User: A lone tyrosine, in a loop beside two helices, is the only aromatic residue at this site on the protein YchN. I have a nanobody modelled against it.

Target sequence: MQKIVIVANGAAYGSESLFNSLRLAIALREQESELDLRLFLMSDAVTAGLRGQKPAEGYNIQQMLEILTAQNVPVKLCKTCTDGRGISALPLIDGVEIGTLVELAQWTLSADKLLTF

Starting nanobody: QVQLQESGGGLVQAGGSLTLSCAVSGLIFKYYNFGWFRQAPGKEREFVAAINSDGDSTYYTDSVKGRFTISRDNAKNTVFLQMNSLKPEDTAVYYCAAGLYDSSDLERLIRGFDYWGQGTQVTVSS

This is the structural model for those sequences.
């Protein structure tokens, strides 16, 4: 089973970096059901894990993450990044969890491919 | 793999009705917006109707308003186009489309469809 880790750094809305990482993740899952796909959000991307997103138009980042978690893709938000932004105690999208740099290091060491956005 | 499979096309007399169906697999249906497009011989593909993921917003091109109704059944992963009062100018290949992009601006919504079916022929004779 191929192991792919996607690390995303870009903010939800206002740039396309995070959006493109989520589009790729969804497409990978749609093409390969036996993929060990994991998503780790860092920097400004951690705000994408918050519940209650209501964009006026375009892609809904919360819905894209819900697609992934509904398909058992682990989604982790960097703890240092959420602490620094004061959001660690806020409600998260179902299936999204706070993760640590140690966990990311473990994922990185075990991945067949790691992509950063 | 994402698959959109249209059915229900055929030959019908002017004034008649048809119901088109689009069976969708390989995606989580409830998150997607869906649309119907059509292409007559020698013409560009044109928008017909769209329905958002919540099912509470529908859009129609002017020439089909009041005659066509788009709907979705999330339990059956199926999108429908009820076509009533058919006219010869409705003759075309009809395509189902799916995408995650939502907009109240129809031009932007149309550009947001990423997945397409193979089409089903509708022929309206006088």
């Amino acid at each position: 089973m191929q192991k792919i880790v996607i690390v995303a750094n870009g903010a939800a809305y206002g740039s396309e970096s995070l959006f493109n990482s989520l589009r790729l993740a969804i497409a990978l899952r749609e093409q390969e059901s036996e993929l060990d796909l994991r998503l780790f959000l860092m920097s400004d991307a951690v705000t994408a894990g918050l519940r209650g997103q209501k964009p006026a138009e375009g892609y809904n980042i919360q819905q894209m993450l819900e697609i992934l978690t509904a398909q058992n893709v682990p989604v982790k938000l960097c703890k240092t990044c959420t602490d620094g932004r004061g959001i660690s105690a806020l409600p998260l999208i179902d299936g999204v969890e706070i993760g640590t740099l140690v966990e990311l290091a473990q994922w990185t060491l075990s991945a067949d491919k790691l992509l950063t956005f | 793999q994402v698959q959109l499979q249209e059915s229900g096309g055929g030959l019908v007399q002017a004034g008649g009705s048809l119901t088109l169906s689009c069976a969708v697999s390989g995606l989580i249906f409830k998150y997607y917006n869906f649309g119907w497009f059509r292409q007559a011989p020698g013409k560009e593909r044109e928008f017909v109707a769209a329905i958002n993921s919540d099912g509470d917003s529908t859009y129609y091109t002017d020439s089909v308003k009041g005659r066509f109704t788009i709907s979705r059944d999330n339990a059956k992963n199926t999108v429908f186009l009820q076509m009533n009062s058919l006219k010869p100018e409705d003759t075309a290949v009809y395509y189902c489309a799916a995408g995650l992009y939502d907009s109240s601006d129809l031009e932007r919504l149309i550009r947001g469809f990423d997945y397409w079916g193979q089409g089903t022929q509708v022929t309206v004779s006088s």

How does it sit?

Expert: With each chain numbered sequentially, that tyrosine is the target's Tyr59, and the nanobody's CDR3 lies along its loop. CDR1 covers a target helix bearing Gln63, Glu66 and Ile67, while the nanobody's first residues meet Glu30 on the other helix. All structures and outcomes here are computed by a prediction model, and real binding may differ.

User: The nanobody's Tyr101, in CDR3, rests against the target's Gly58 and Tyr59. Would the Y101N variant hurt its grip?

Expert: Yes, predicted binding is far weaker than for the parent sequence, meaning the best design so far. The model cannot place the variant reliably. A small amide probably cannot replace a broad ring lying against the loop.

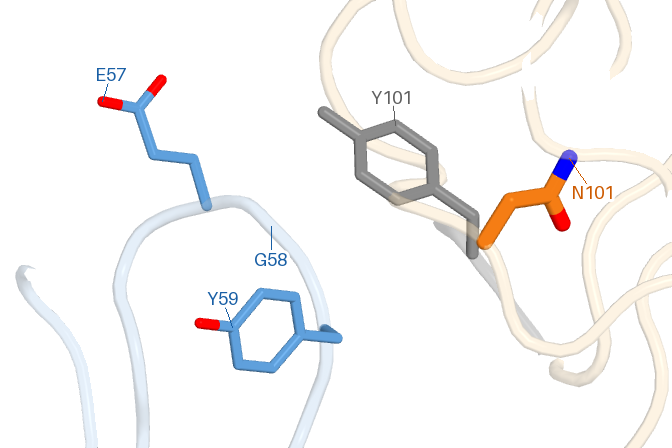
Y101N beside the target's Glu57, Gly58 and Tyr59, with the old side chain gray, the new one orange and target residues blue. In every panel, a dashed line is a polar contact in that particular model; the text goes by what most predictions agree on, which may be fewer bonds.

User: In CDR1, Ile28 touches the target's Ile67 and Gln71. In CDR3, Leu100 contacts the target's Tyr59 and Ile67, and Ser103 hydrogen-bonds to its Glu57. Suppose someone swapped in I28T/L100I/S103G. Would that be an upgrade?

Expert: No, a large predicted downgrade, with no dependable binding position. The substitutions shrink one hydrophobic side chain, reshape another and remove a hydroxyl, and any of these could be responsible.

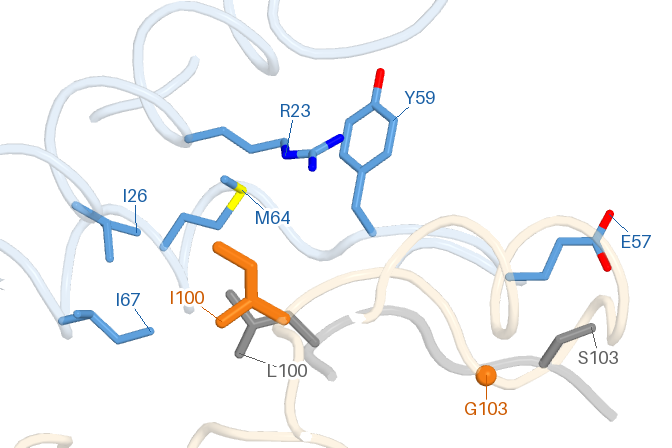
L100I and S103G, with target residues including Glu57, Tyr59 and Ile67.

User: Ser53, in CDR2, only grazes the target's Gln63, and Tyr101 lies on the target loop. Should I prioritize S53R/Y101W?

Expert: No, deprioritize it; expected binding falls, and the docking is uncertain. Tryptophan may fit the loop less well than tyrosine, but the arginine could equally be at fault.

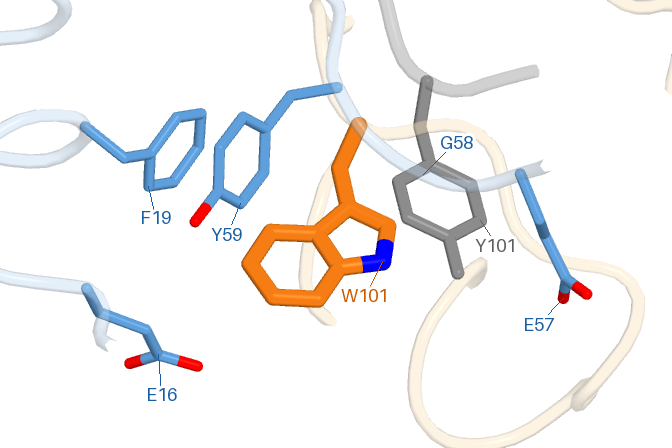
Y101W, with target residues including Glu57, Gly58 and Tyr59.

User: Tyr31, in CDR1, leans on the target's Gln63, Glu66 and Ile67. Would Y31R hurt binding?

Expert: Yes, it is predicted to weaken it greatly, leaving no trustworthy arrangement. Arginine could in principle pair with Glu66, but this parent may depend on the ring's packing against the helix.

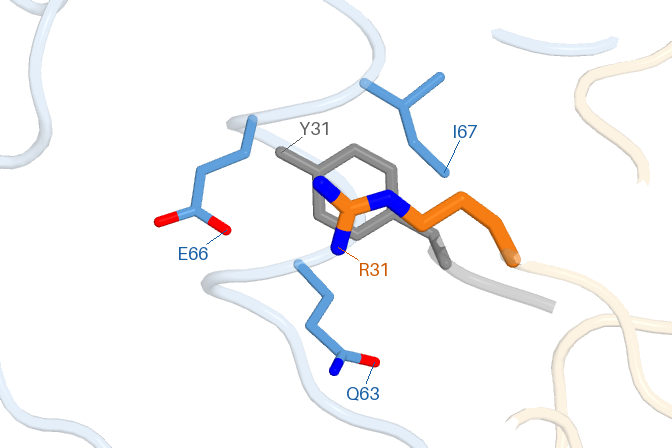
Y31R beside the target's Gln63, Glu66 and Ile67.

User: Asp102, in CDR3, forms a backbone-to-backbone hydrogen bond with the target's Gly58. Would swapping in D102I be an upgrade?

Expert: No, a predicted downgrade, and the model is unsure where the nanobody sits. Although the bond uses the main chain, a branched hydrophobic side chain might disturb the geometry behind it.

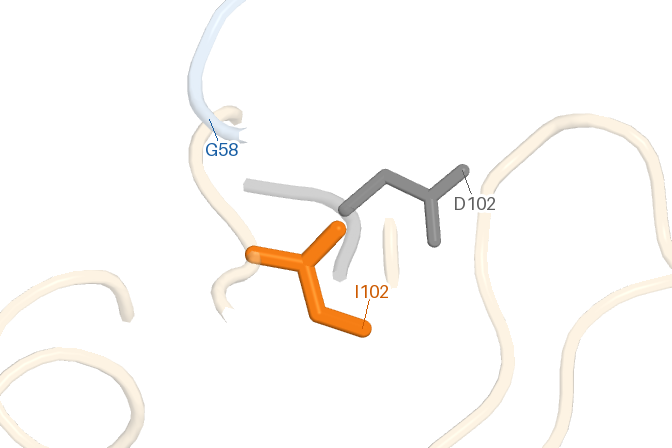
D102I beside the target's Gly58.

User: Should I prioritize D102G, at that same link to the target's Gly58?

Expert: No, computed binding falls here too, without a settled placement. Glycine may loosen CDR3. Together, the two variants suggest that the side chain matters even where the backbone makes the contact.

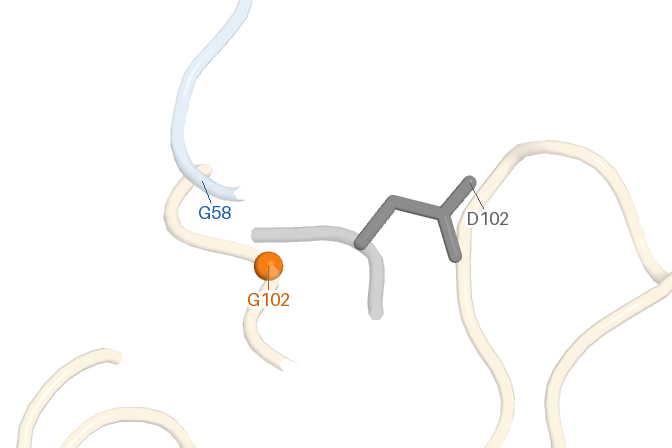
D102G beside the target's Gly58.

User: Ile28 meets the target's Ile67 and Gln71, CDR1's Tyr32 hydrogen-bonds to its Glu30, and Ser53 brushes its Gln63. Would I28V/Y32S/S53D hurt the grip?

Expert: Yes, the prediction is weaker, with no convincing complex. Valine offers less surface, serine probably cannot reach Glu30, and aspartate adds negative charge near an acidic site. Their effects cannot be separated.

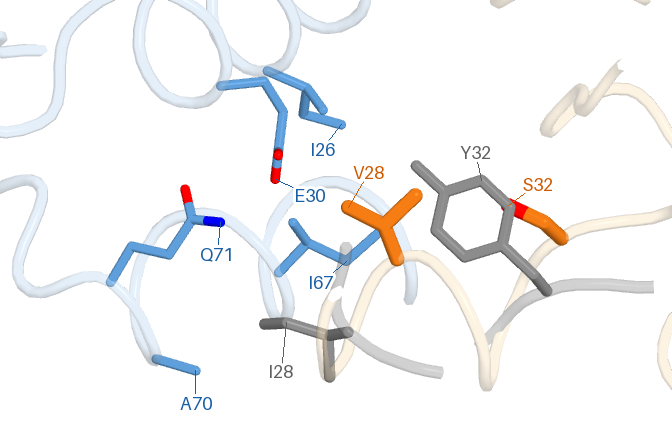
I28V and Y32S, with target residues including Glu30, Ile67 and Gln71.

User: Suppose someone swapped in I28Y/S53W/D102N, replacing the residues that touch the target's Ile67 and Gln71, skim its Gln63 and bond to its Gly58. Is that an upgrade?

Expert: Yes, a large predicted upgrade, and this becomes the parent sequence. Tyr28 lies against the target's Ile67 and Ala70, and Trp53 against its Gln63. Asn102 keeps the backbone bond to Gly58 and adds a hydrogen bond to Gln63, while the nanobody's Tyr101 gains contact with the target's Glu57.

The larger rings probably cover more of the helix, and asparagine keeps aspartate's shape without its negative charge. The gain belongs to the three together.

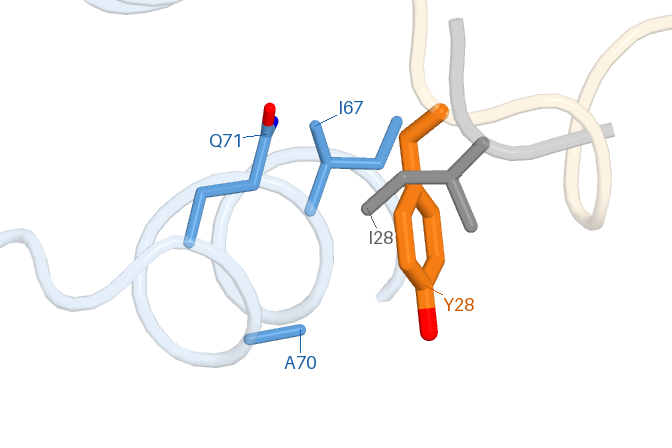
I28Y beside the target's Ile67, Ala70 and Gln71.

User: Gly26, in CDR1, makes only glancing contact with the target's Glu30. Should I prioritize G26A?

Expert: No, predicted binding falls steeply. Ala26 has no lasting contact with the target. The nanobody's Gln1 now packs against Glu30 and its Leu27 against Gln71, while Tyr101 loses contact with Glu57. These shifts do not explain so large a drop. CDR1 may need a backbone conformation that glycine adopts more easily.

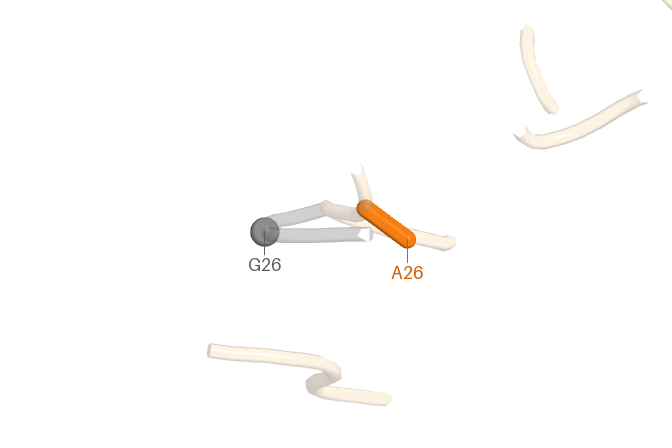
G26A, with the old nanobody laid onto the new pose and no target residue near enough to draw.

User: Tyr28 covers the target's Ile67 and Ala70, and Arg108, in CDR3, forms a salt bridge with its Glu57. Would Y28N/R108K hurt binding?

Expert: Yes, severely in the prediction, and no reliable pose emerges. Asparagine is a poor match for a hydrophobic patch, and lysine keeps the charge but lacks arginine's reach and forked tip. Either could account for it.

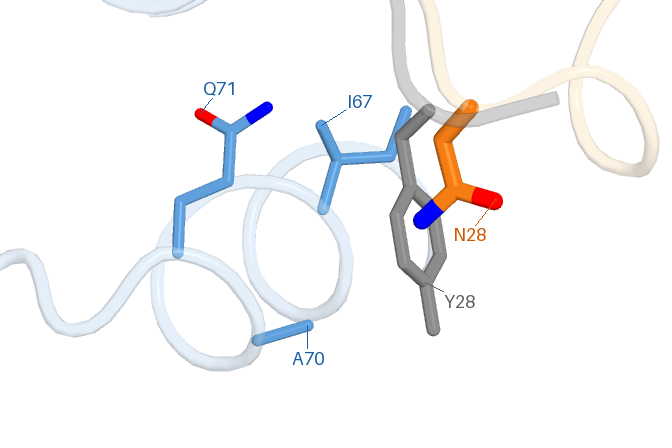
Y28N beside the target's Ile67, Ala70 and Gln71.

User: Gly26 sits at the edge of the target's Glu30. Tyr31 packs against its Gln63, Glu66 and Ile67, and in this parent also hydrogen-bonds to Glu66. Would G26F/Y31N be an upgrade?

Expert: No, a large computed downgrade, with the placement in doubt. Losing the glycine may be enough, given the alanine result, though Asn31 may also be too short to span the helix face.

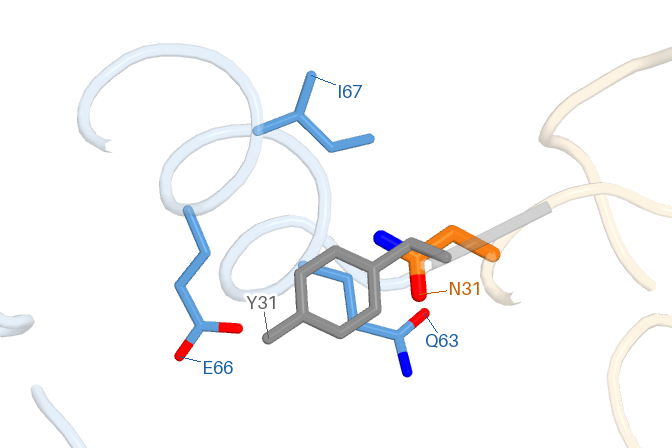
Y31N beside the target's Gln63, Glu66 and Ile67.

User: Trp53 rests on the target's Gln63. Should I prioritize W53N?

Expert: No, expected binding falls. Asn53 hydrogen-bonds to Gln63, but the packing is gone. The broad indole surface therefore seems more valuable here than a single polar contact.

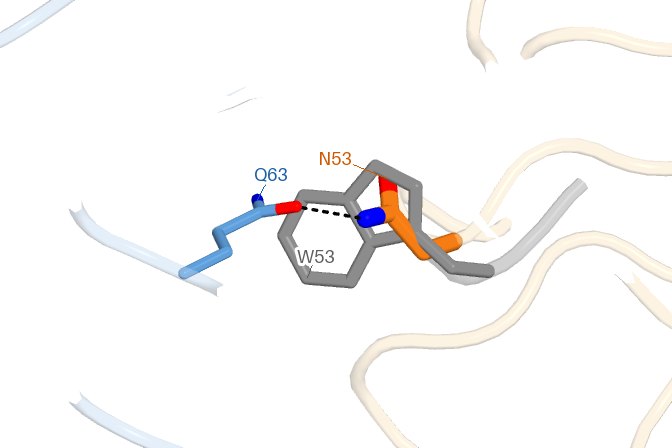
W53N beside the target's Gln63.

User: Asn102 bonds to the target's Gly58 through its backbone and also hydrogen-bonds to Gln63. Would N102Y hurt the grip?

Expert: Yes, it is predicted to weaken it. Tyr102 retains the backbone bond but loses the one to Gln63, and neighboring Tyr101 loses contact with the target's Glu57. Along with the isoleucine and glycine results, this suggests that a compact polar side chain suits the position.

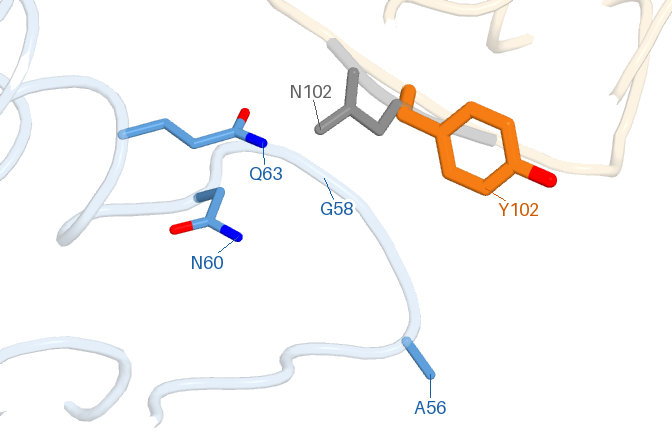
N102Y among the target's Ala56, Gly58, Asn60 and Gln63.

User: Tyr31 lies across the target's Gln63, Glu66 and Ile67, hydrogen-bonding to Glu66, while Ile110, in CDR3, has no steady contact with the target. Would swapping in Y31R/I110R be an upgrade?

Expert: Yes, a predicted upgrade, and both substitutions join the parent sequence. Arg31 forms a salt bridge with the target's Glu66, makes a backbone hydrogen bond to Gln63, and packs against Gln63 and Ile67. The nanobody's Trp53 gains a hydrogen bond to Gln63 and its Asn102 another to the Gly58 backbone, although Tyr101 loses contact with Glu57. Arg110 makes no consistent contact.

Y31R alone was strongly unfavorable in the starting nanobody, so context matters. Tyr28, Trp53 and Asn102 may now hold the interface well enough for arginine to pay off. Arg110 might also help indirectly through its charge, so neither substitution can take sole credit.

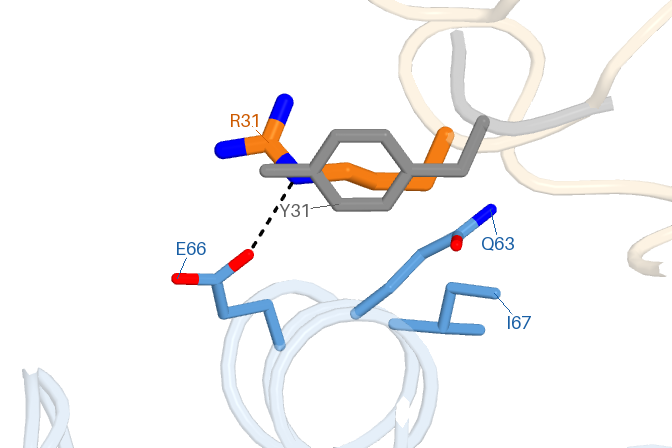
Y31R beside the target's Gln63, Glu66 and Ile67.

User: Tyr115, at the end of CDR3, packs against the target's Glu30 and hydrogen-bonds to it. Should I prioritize Y115K?

Expert: Yes, prioritize it; predicted binding rises, and the substitution is carried forward. Lys115 forms a salt bridge with Glu30, and the nanobody's Tyr101 regains contact with the target's Glu57. Pairing opposite charges probably outweighs the lost ring.

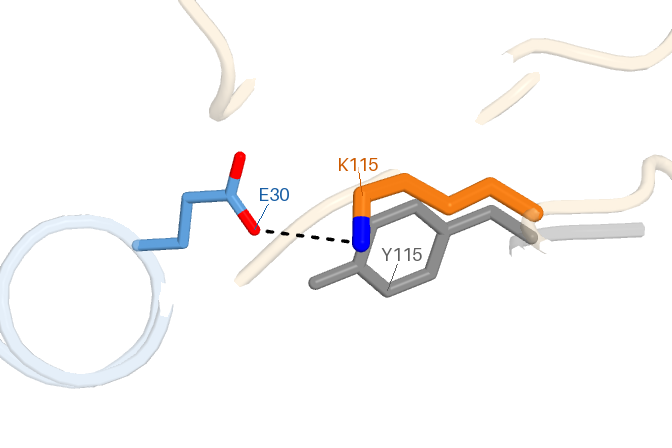
Y115K beside the target's Glu30.

User: Which design comes out best overall?

Expert: The one carrying I28Y/Y31R/S53W/D102N/I110R/Y115K. It is predicted to bind far better than the starting nanobody, and its interface is modelled with confidence.

Final sequence: QVQLQESGGGLVQAGGSLTLSCAVSGLYFKRYNFGWFRQAPGKEREFVAAINWDGDSTYYTDSVKGRFTISRDNAKNTVFLQMNSLKPEDTAVYYCAAGLYNSSDLERLRRGFDKWGQGTQVTVSS

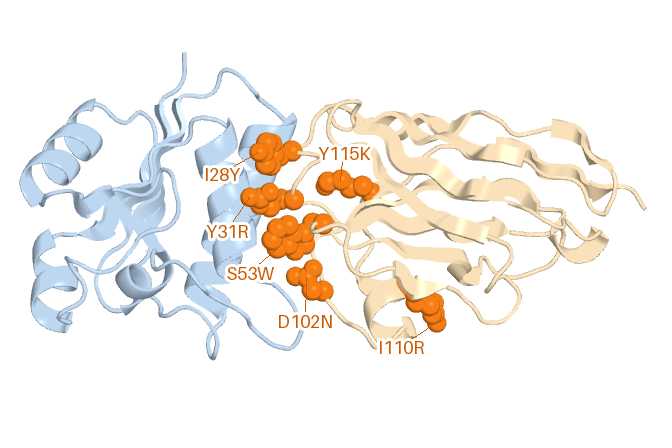
The whole final complex, with the target pale blue, the nanobody pale orange and side chains that differ from the start as orange spheres.

User: What does this target want from a binder?

Expert: The predictions favor positive charges facing its three glutamates: the nanobody's Lys115 at Glu30, Arg108 at Glu57 and, in a suitable background, Arg31 at Glu66. Hydrogen bonds from the nanobody's Tyr32 to Glu30 and Ser103 to Glu57 accompany these, though neither is tested alone.

Between the charges, the predictions favor broad packing surfaces. The nanobody's Tyr101 lies along the target loop from Glu57 to Tyr59, Leu100 spans Tyr59 and Ile67, Tyr28 covers Ile67, Ala70 and Gln71, and Trp53 rests on Gln63. Binder position 102 does best with a small polar side chain, with asparagine linking the target's Gly58 and Gln63.

The predictions argue against replacing the nanobody's Gly26, trading the rings at 53 or 101 for asparagine, or putting isoleucine, glycine or tyrosine at 102. Smaller residues at 28 also fare poorly, though only in combinations. Even a well-matched charge, as at binder position 31, appears to help only when the rest of the nanobody supports it.